Reading a binder interface one replacement at a time

The target is a bacterial winged helix-turn-helix domain-containing protein, and the sequence shown may be one domain of it.

Target sequence: MQYLEEYVYQKIWSELSDTDRNVLFALEGKEEMKIKDLRDKINMSSSLFSTYRDRLEKKGLIDTSKYGFIGLLLPRFSNFVEKQR
Starting binder, the first reference: SYSNLVDESGIYRVIARFKGEIYRLLLKVEIEEVKEGNYKKVRVRDLTTGEVVTKYLDEDDQKLDLKDAFISLMDVEDEDDVEVLSVENIEN

Folding the sequences together gives this model.
């Protein structure tokens, strides 16, 4: 099961755009970060960020259930993202 | 004249170039102010297909760029592939 999970993460990662990846990198593995702080860190408008929020949420990669906050949904994917730096 | 940035509900005709092709969309934009957190929730409906996407606009930046709606509706991989050519508000 471990090998299948890593394969799935590699597959997902290969399908992400550079902007998708930059959003994930900017989270720094956090389970909770203020969206405004993230947007300021990568200099992204609210309108454009909403697009990538939707994309990453549909893929199950981020948690946005708390208003105004964003975080990585899965700790194991967080470790995977940090290895991709 | 036109702007991609909208802050009013309405019906907008959007013409965009994407990977060499011209797309003509008719988009109904509905803006809801959410006082909890002072943000705007925006629904964009493609009136030809019926597809709806939802956008969230933070307190500090509350204008929708219709390019970003196009990206979501067309499932565009790279935002740089899209050029909006015109936007027309057709609802009074």
């Amino acid at each position: 099961m471990q090998y299948l999970e890593e394969y799935v993460y590699q597959k997902i990662w290969s399908e992400l755009s550079d902007t998708d990846r930059n959003v994930l990198f900017a989270l720094e593995g956090k389970e909770e970060m203020k969206i405004k702080d993230l947007r300021d860190k990568i200099n992204m408008s609210s309108s454009l960020f909403s697009t990538y929020r939707d994309r990453l949420e549909k893929k199950g990669l981020i948690d946005t259930s708390k208003y105004g906050f964003i975080g990585l949904l899965l700790p194991r994917f967080s470790n995977f993202v940090e290895k991709q730096r | 004249s036109y702007s991609n940035l909208v802050d009013e509900s309405g019906i907008y005709r959007v013409i965009a170039r994407f990977k060499g092709e011209i797309y003509r969309l008719l988009l109904k934009v509905e803006i809801e102010e959410v006082k909890e957190g002072n943000y705007k929730k925006v629904r964009v409906r493609d009136l030809t297909t019926g597809e709806v996407v939802t956008k969230y606009l933070d307190e500090d930046d509350q204008k929708l760029d219709l390019k970003d709606a196009f990206i979501s509706l067309m499932d565009v991989e790279d935002e740089d592939d899209v050029e909006v050519l015109s936007v027309e508000n057709i609802e009074n």

Every structure and every verdict on binding here is computed by structure prediction; nothing has been measured.

1. Does the variant with Y39N, D58L and E77D weaken or strengthen the association of the binder with the target? It is predicted to weaken it, by a wide margin, so the starting design remains the reference. There, strand residue Y39 lies against the target's Y67, loop residue D58 forms a salt bridge with R39 and touches S46, and loop residue E77 bonds to R55 through its backbone. The variant is not placed confidently on the target, so its new contacts can't be read. Putting a greasy leucine where an acid faced R39 may be part of the cost, but the replacements came together.

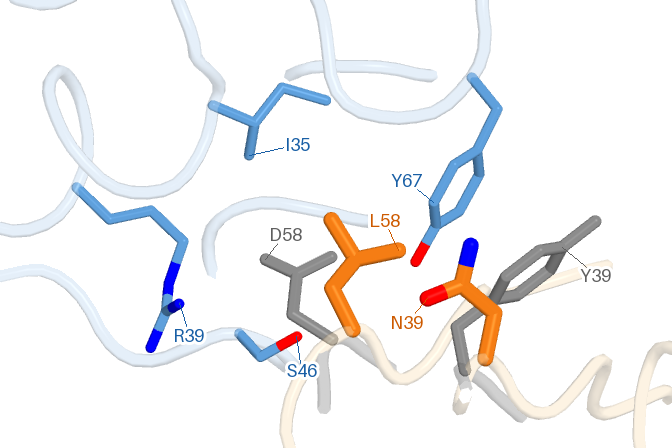
D58L and Y39N near the target's I35, R39, S46 and Y67, with the old side chains in gray, the new ones in orange and the target's residues in blue. The close-ups each come from a single predicted structure, whose polar contacts are dashed; the description keeps to bonds found in a majority of the models.

2. Would Y39V, K55H and E77K together be a step backward for this binder? No, a step forward: binding is predicted to improve, and this variant becomes the reference. V39 still rests on the target's Y67. On the next strand, H55 keeps its contact with S50 but gives up K55's hydrogen bond to T51. In the loop, K77 keeps the backbone bond to R55 and adds contact with S17. Elsewhere, the binder's K35 now meets Y67 and S72 bonds to T51. Lysine's longer side chain may help position 77 reach S17, though the gain can't be assigned to any one replacement.

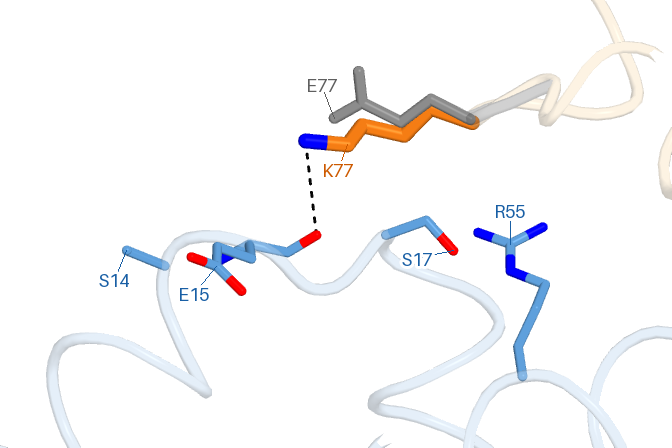
E77K near the target's S14, E15, S17 and R55.

3. What is the expected binding outcome of H55I, S72G and K77N? Probably diminished binding, so the reference stays. I55 touches S47 as well as S50 on the target, but G72, on the helix, has no side chain to bond with T51, and N77 keeps S17 while losing the backbone bond to R55. Further off, the binder's V39 leaves Y67, and D60 loses its salt bridge with R39. New backbone bonds from V52 to K58 and from Y56 to S46 don't appear to compensate. The lost charge pairing at R39 may explain some of the drop.

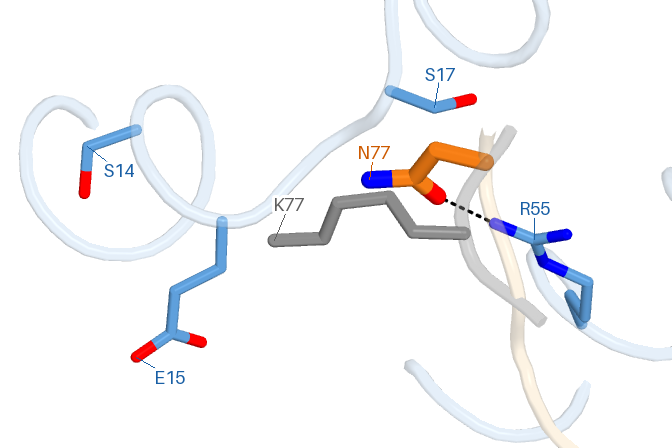
K77N near the target's S14, E15, S17 and R55.

4. State whether V39I, L64Y and E79Y are favourable or unfavourable for binding when made together. Unfavourable, by the prediction, and the reference is kept. Strand residue I39 loses V39's contact with the target's Y67. In the loops, Y64 gains contact with S47, while Y79 swaps E79's side-chain bonds to T19 and Y52 for contact with T19 and L48 and a backbone bond to Y52. Meanwhile the binder's K35 leaves Y67, Y56 loses its backbone bond to S50, and L57 leaves S47. The added bulk may disturb these neighbours.

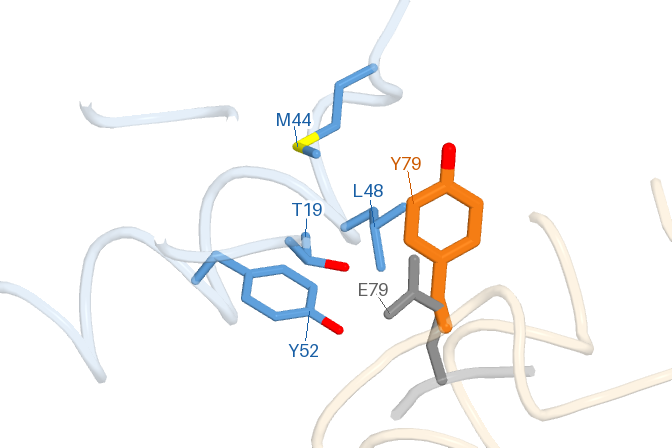
E79Y near the target's T19, M44, L48 and Y52.

5. Classify the effect of K35I, N38E and K77L on interface affinity: enhancing, neutral, or detrimental? Detrimental, according to the model, so the reference is unchanged. In the loops, I35 loses K35's contact with the target's Y67, and L77 is left with only marginal contact where K77 met S17 and R55. E38, on the strand, touches nothing, and its neighbour V39 also leaves Y67. The bonds from D58 to S46 pass to D61, and H55 gains one to the backbone of S47. Trading lysines for greasy side chains in loops may be a poor bargain here.

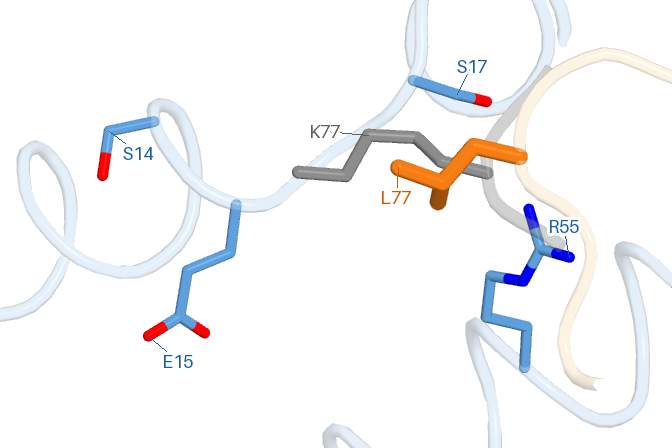
K77L near the target's S14, E15, S17 and R55.

6. Does the variant with K63E and S72G hold on to the target more tightly? Seemingly yes; it is predicted to bind better and becomes the reference. Loop residue E63 sits at the margin of the target's S47, just as K63 did. On the helix, G72 gives up the bond to T51. Around them, the binder's V52 gains a backbone bond to K58, H55 bonds to the backbone of S47, and contact with S46 shifts from D58 to D61. The replaced residues' own contacts don't explain the gain; the rearranged bonds nearby may contribute.

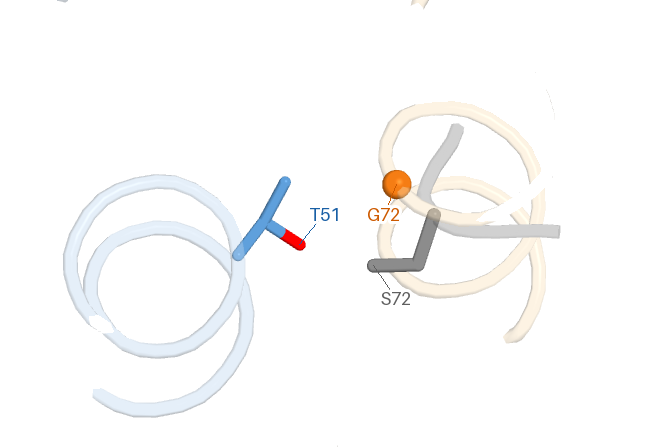
S72G near the target's T51.

7. Does the variant with V53K, D68N and K77H weaken or strengthen the association of the binder with the target? It is expected to weaken it greatly, and the reference stands. Strand residue K53 pairs with the target's D54 but also sits near K58. At the start of the helix, N68 keeps its bond to S47 and finds S45, yet loses D68's side-chain bond to the backbone of L48 and its own backbone bond to T51. H77 still touches S17 but loses K77's bond to the backbone of E15. Repulsion between K53 and K58 is one plausible cost, though not an isolated one.

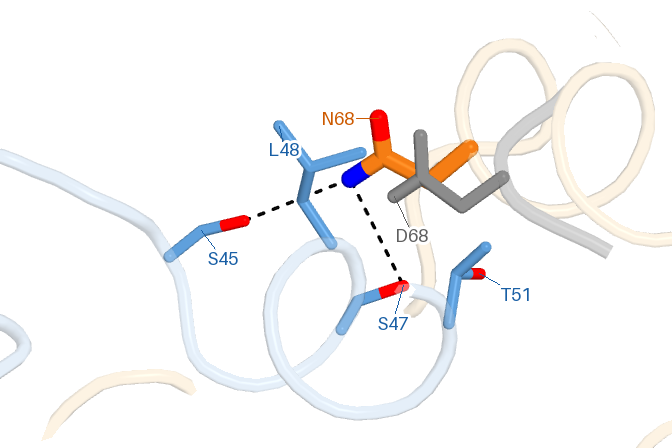
D68N near the target's S45, S47, L48 and T51.

8. Would T54L, L57F and D68G be a step backward for this binder? Yes, binding is predicted to worsen sharply, and the reference is retained. On the strand, L54 remains marginal, while F57 loses L57's contact with the target's S47. On the helix, G68 keeps only the backbone bond to T51; D68's contacts with S47 and L48 vanish. Glycine has no side chain to replace them, which may matter, but the change at position 57 could matter as well.

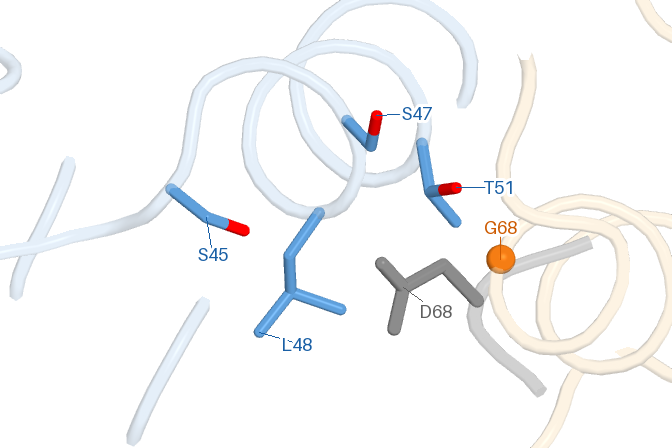
D68G near the target's S45, S47, L48 and T51.

9. What is the expected binding outcome of V52E, T54Y and D68E? Probably much diminished binding, so the reference carries on. In it, the strand's V52 makes a backbone bond to the target's K58, T54 sits at the edge of S50 and D54, and the helix's D68 holds S47, L48 and T51. The model can't settle on a placement for the variant, so nothing shows what replaces those contacts. Glutamate keeps aspartate's charge but is longer, which may suit position 68 poorly; the other replacements are equally open to suspicion.

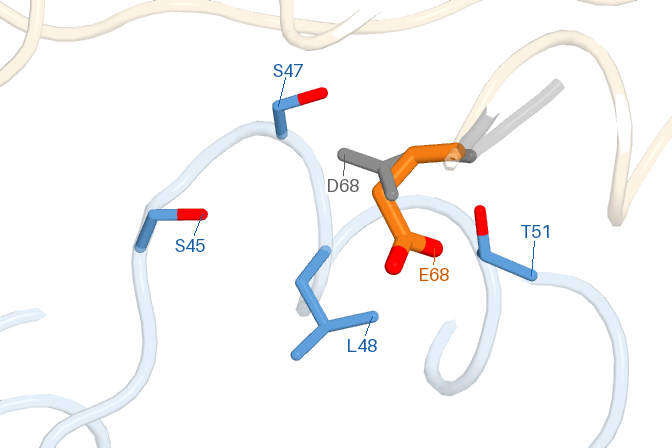
D68E near the target's S45, S47, L48 and T51.

10. State whether K35L, Y56K and D68E are favourable or unfavourable for binding when made together. Strongly unfavourable, by the prediction; the reference does not change. Loop residue L35 loses the target's Y67. Strand residue K56 keeps its backbone bond to S50 and adds one to R53, but no longer rests its side chain on R53 as Y56 does. Helix residue E68 still touches S47 and L48, without D68's side-chain bonds to them. D60 regains its salt bridge with R39, evidently not enough. Placing a positive lysine near R53 may be one of the costs.

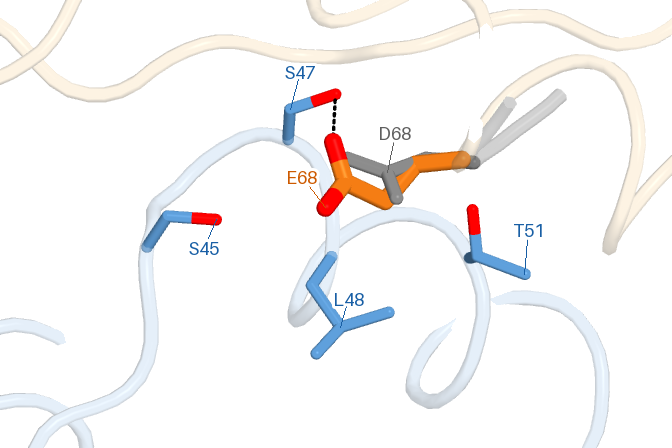
D68E, in the variant that also carries K35L and Y56K, near the target's S45, S47, L48 and T51.

11. Classify the effect of I71L, M74K and N89L on interface affinity: enhancing, neutral, or detrimental? Enhancing, the model suggests, and this variant becomes the reference. On the helix, L71 exchanges I71's contact with the target's T51 for a backbone bond to R55. K74, also on the helix, and L89, on the last strand, touch the target no more than M74 and N89 did. D58 regains its backbone bond to S46. The new backbone bonds may help, but the contacts can't show what positions 74 and 89 contribute.

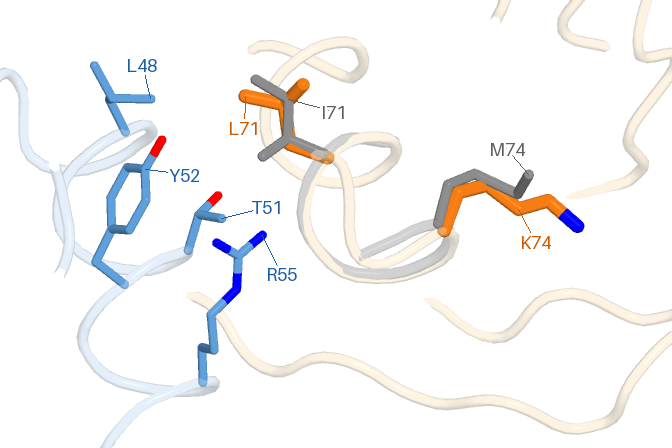
I71L and M74K near the target's L48, T51, Y52 and R55.

12. Does the variant with V39I, T54K and Y56W hold on to the target more tightly? Seemingly not; its grip is predicted to loosen badly, and the reference stays. All these positions are on strands. I39 loses the target's Y67, as it did before. K54 keeps the backbone bond to D54. W56 keeps Y56's contacts with S50 and R53 and even reaches Y67, but K35 leaves Y67, H55 leaves T51, and L71 loses its bond to R55. Tryptophan's extra size may crowd its surroundings.

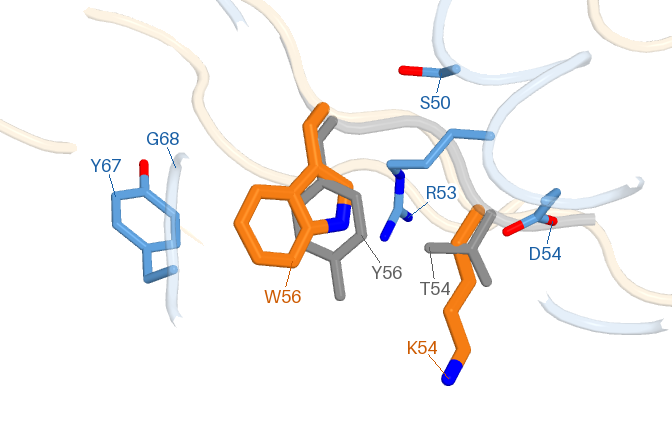
Y56W and T54K near the target's S50, R53, D54, Y67 and G68.

13. Does the variant with K35E and D78I weaken or strengthen the association of the binder with the target? It is predicted to weaken it, leaving the reference in place. Both positions are in loops. E35 still lies against the target's Y67, as K35 does, and neither D78 nor I78 touches the target. The recorded loss is elsewhere: D58's backbone bond to S46. These contacts explain little; the reversed charge at position 35 may count, but that is only a guess.

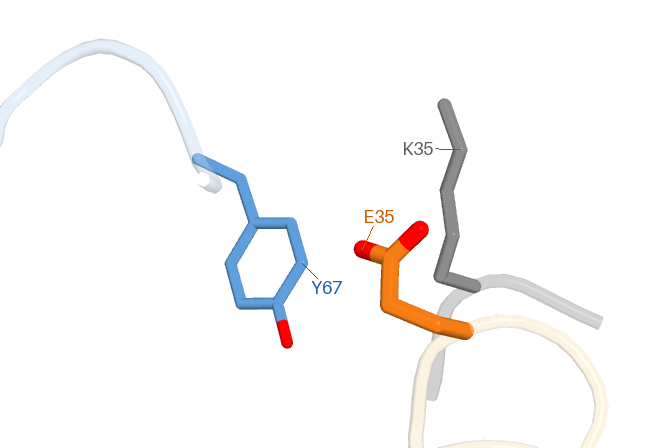
K35E near the target's Y67.

14. Would T54S, Y56K and L71M be a step backward for this binder? Yes, binding is expected to worsen greatly, so the reference holds. S54 loses T54's backbone bond to the target's D54. K56 again keeps backbone bonds to S50 and R53 but not the tyrosine's contact with R53. On the helix, M71 touches L48, T51 and Y52 but loses L71's backbone bond to R55. K35, V52 and H55 also lose their hold on Y67, K58 and the backbone of S47. Like charges at K56 and R53 may again be involved.

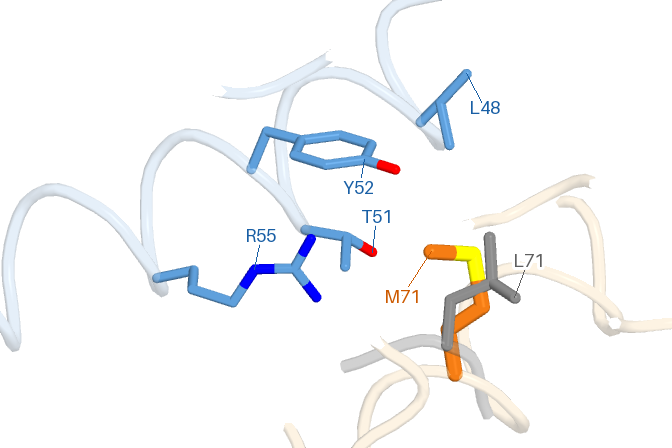
L71M near the target's L48, T51, Y52 and R55.

15. What is the expected binding outcome of L57N and V76S? Probably much diminished binding, and the reference remains. Strand residue L57 lies against the target's S46 and S47, while loop residue V76 bonds to R55 through its backbone. The variant has no reliable predicted placement, so its contacts are unknown. Asparagine is more polar than leucine and may pack less well at position 57, though V76S can't be ruled out as a cause.

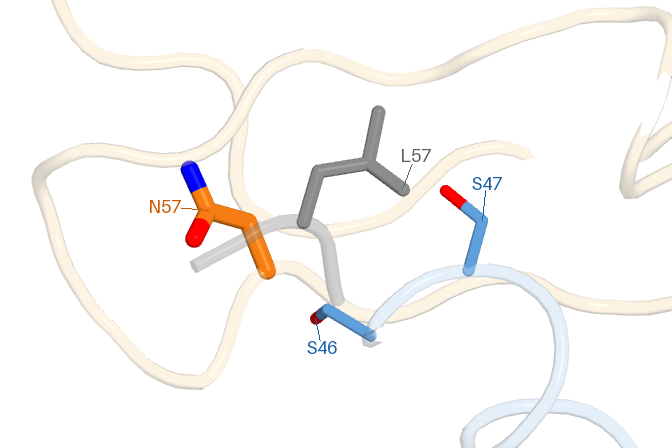
L57N near the target's S46 and S47.

16. State whether Y56A and L57Y are favourable or unfavourable for binding when made together. Very unfavourable, by the prediction; the reference is kept. On the strand, A56 keeps the backbone bond to the target's S50 but loses Y56's contact with R53. Y57 touches S46 and S47 just as L57 does. Nearby, K35 leaves Y67, and the backbone bonds from V52 to K58 and from T54 to D54 disappear. Alanine may simply be too small to cover R53.

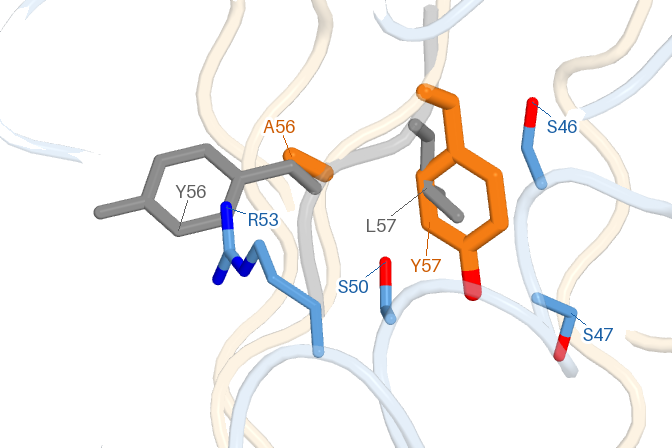
Y56A and L57Y near the target's S46, S47, S50 and R53.

17. Classify the effect of K35G, Y56L and D68N on interface affinity: enhancing, neutral, or detrimental? Detrimental, the model indicates, so the reference is unchanged. Loop residue G35 barely reaches the target's Y67, though its neighbour V34 moves into contact there. Strand residue L56 keeps Y56's contacts with S50 and R53 and adds Y67. Helix residue N68 keeps S47, L48 and T51 but loses D68's side-chain bond to the backbone of L48. Asparagine's lack of charge may weaken this site, although the glycine and leucine may share the blame.

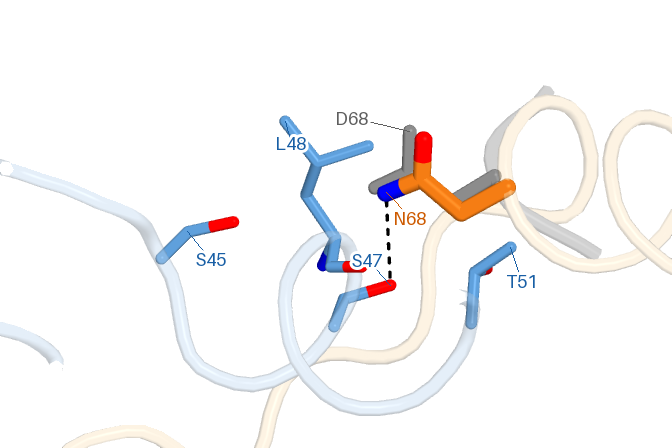
D68N, in the variant that also carries K35G and Y56L, near the target's S45, S47, L48 and T51.

18. Does the variant with L64M and A69H hold on to the target more tightly? Seemingly not; its grip is predicted to loosen, and the reference stays. Loop residue M64 and helix residue H69 remain at the margins of the target's S47 and T51, as L64 and A69 were. The losses lie elsewhere: T54's backbone bond to D54, H55's bond to the backbone of S47, and L57's contact with S47. K77 gains contacts with S14 and E15. Histidine is much larger than alanine and may push neighbours aside.

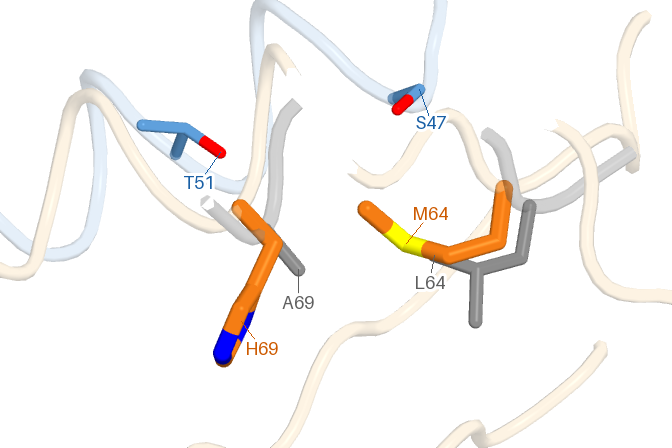
L64M and A69H near the target's S47 and T51.

19. Does the variant with D75N and V76I weaken or strengthen the association of the binder with the target? It is predicted to do neither, so the reference is not replaced. Both positions are in the loop after the helix. N75 trades D75's salt bridge with the target's R55 for a hydrogen bond, and I76 keeps V76's backbone bond to the same residue. K77 also gains contact with E15. The surviving bonds to R55 may be why so little changes.

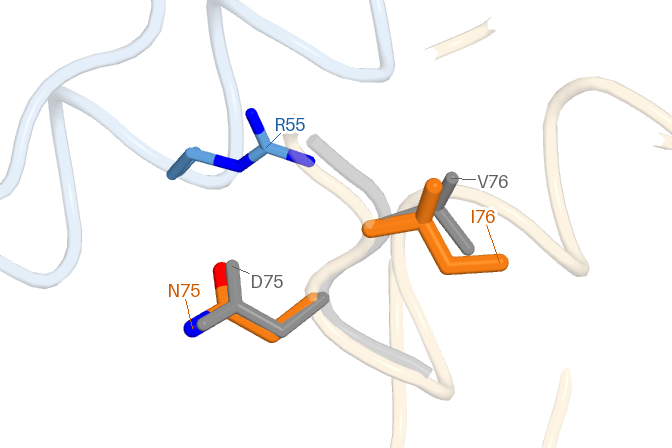
D75N and V76I near the target's R55.

The best design overall is therefore the reference set by I71L, M74K and N89L, which also carries Y39V, K55H, E77K, K63E and S72G. It is predicted to bind far better than the starting design.

Final binder: SYSNLVDESGIYRVIARFKGEIYRLLLKVEIEEVKEGNVKKVRVRDLTTGEVVTHYLDEDDQELDLKDAFLGLKDVKDEDDVEVLSVELIEN

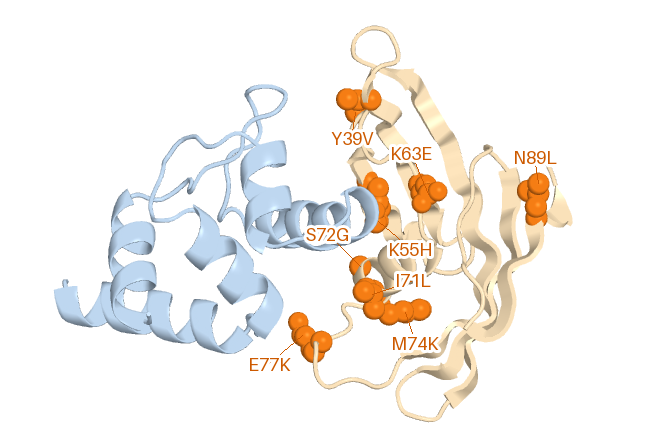
The whole final complex, with the target in pale blue, the binder in pale orange and the side chains that differ from the start as orange spheres.

What does this target want from a binder? The predictions favor acids facing its R39 and the serines beside it: D58, D60 and D61 fill that role, though only D58 was replaced, and never alone. At the start of the helix they favor aspartate at 68, against S47 and L48. Asparagine, glycine and glutamate there all appeared in losing variants, so both charge and length may matter.

On the central strand, tyrosine at 56 suits R53; lysine, tryptophan, alanine and leucine all came with losses. Leucine at 57 suits S46 and S47, where phenylalanine, asparagine and tyrosine fared no better. Near Y67, the predictions favor valine at 39 and lysine at 35. Lysine at 77 and histidine at 55 belong to the best design, as does leucine at 71, whose contact with R55 comes through its backbone. Positions 75 and 76 tolerate modest changes that keep their bonds to R55.

What should be avoided is extra positive charge near R53 or K58, lost side chains at 56 and 68, and bulky replacements along the strand. Most replacements were tested in company, so these are leanings to test singly, not settled rules.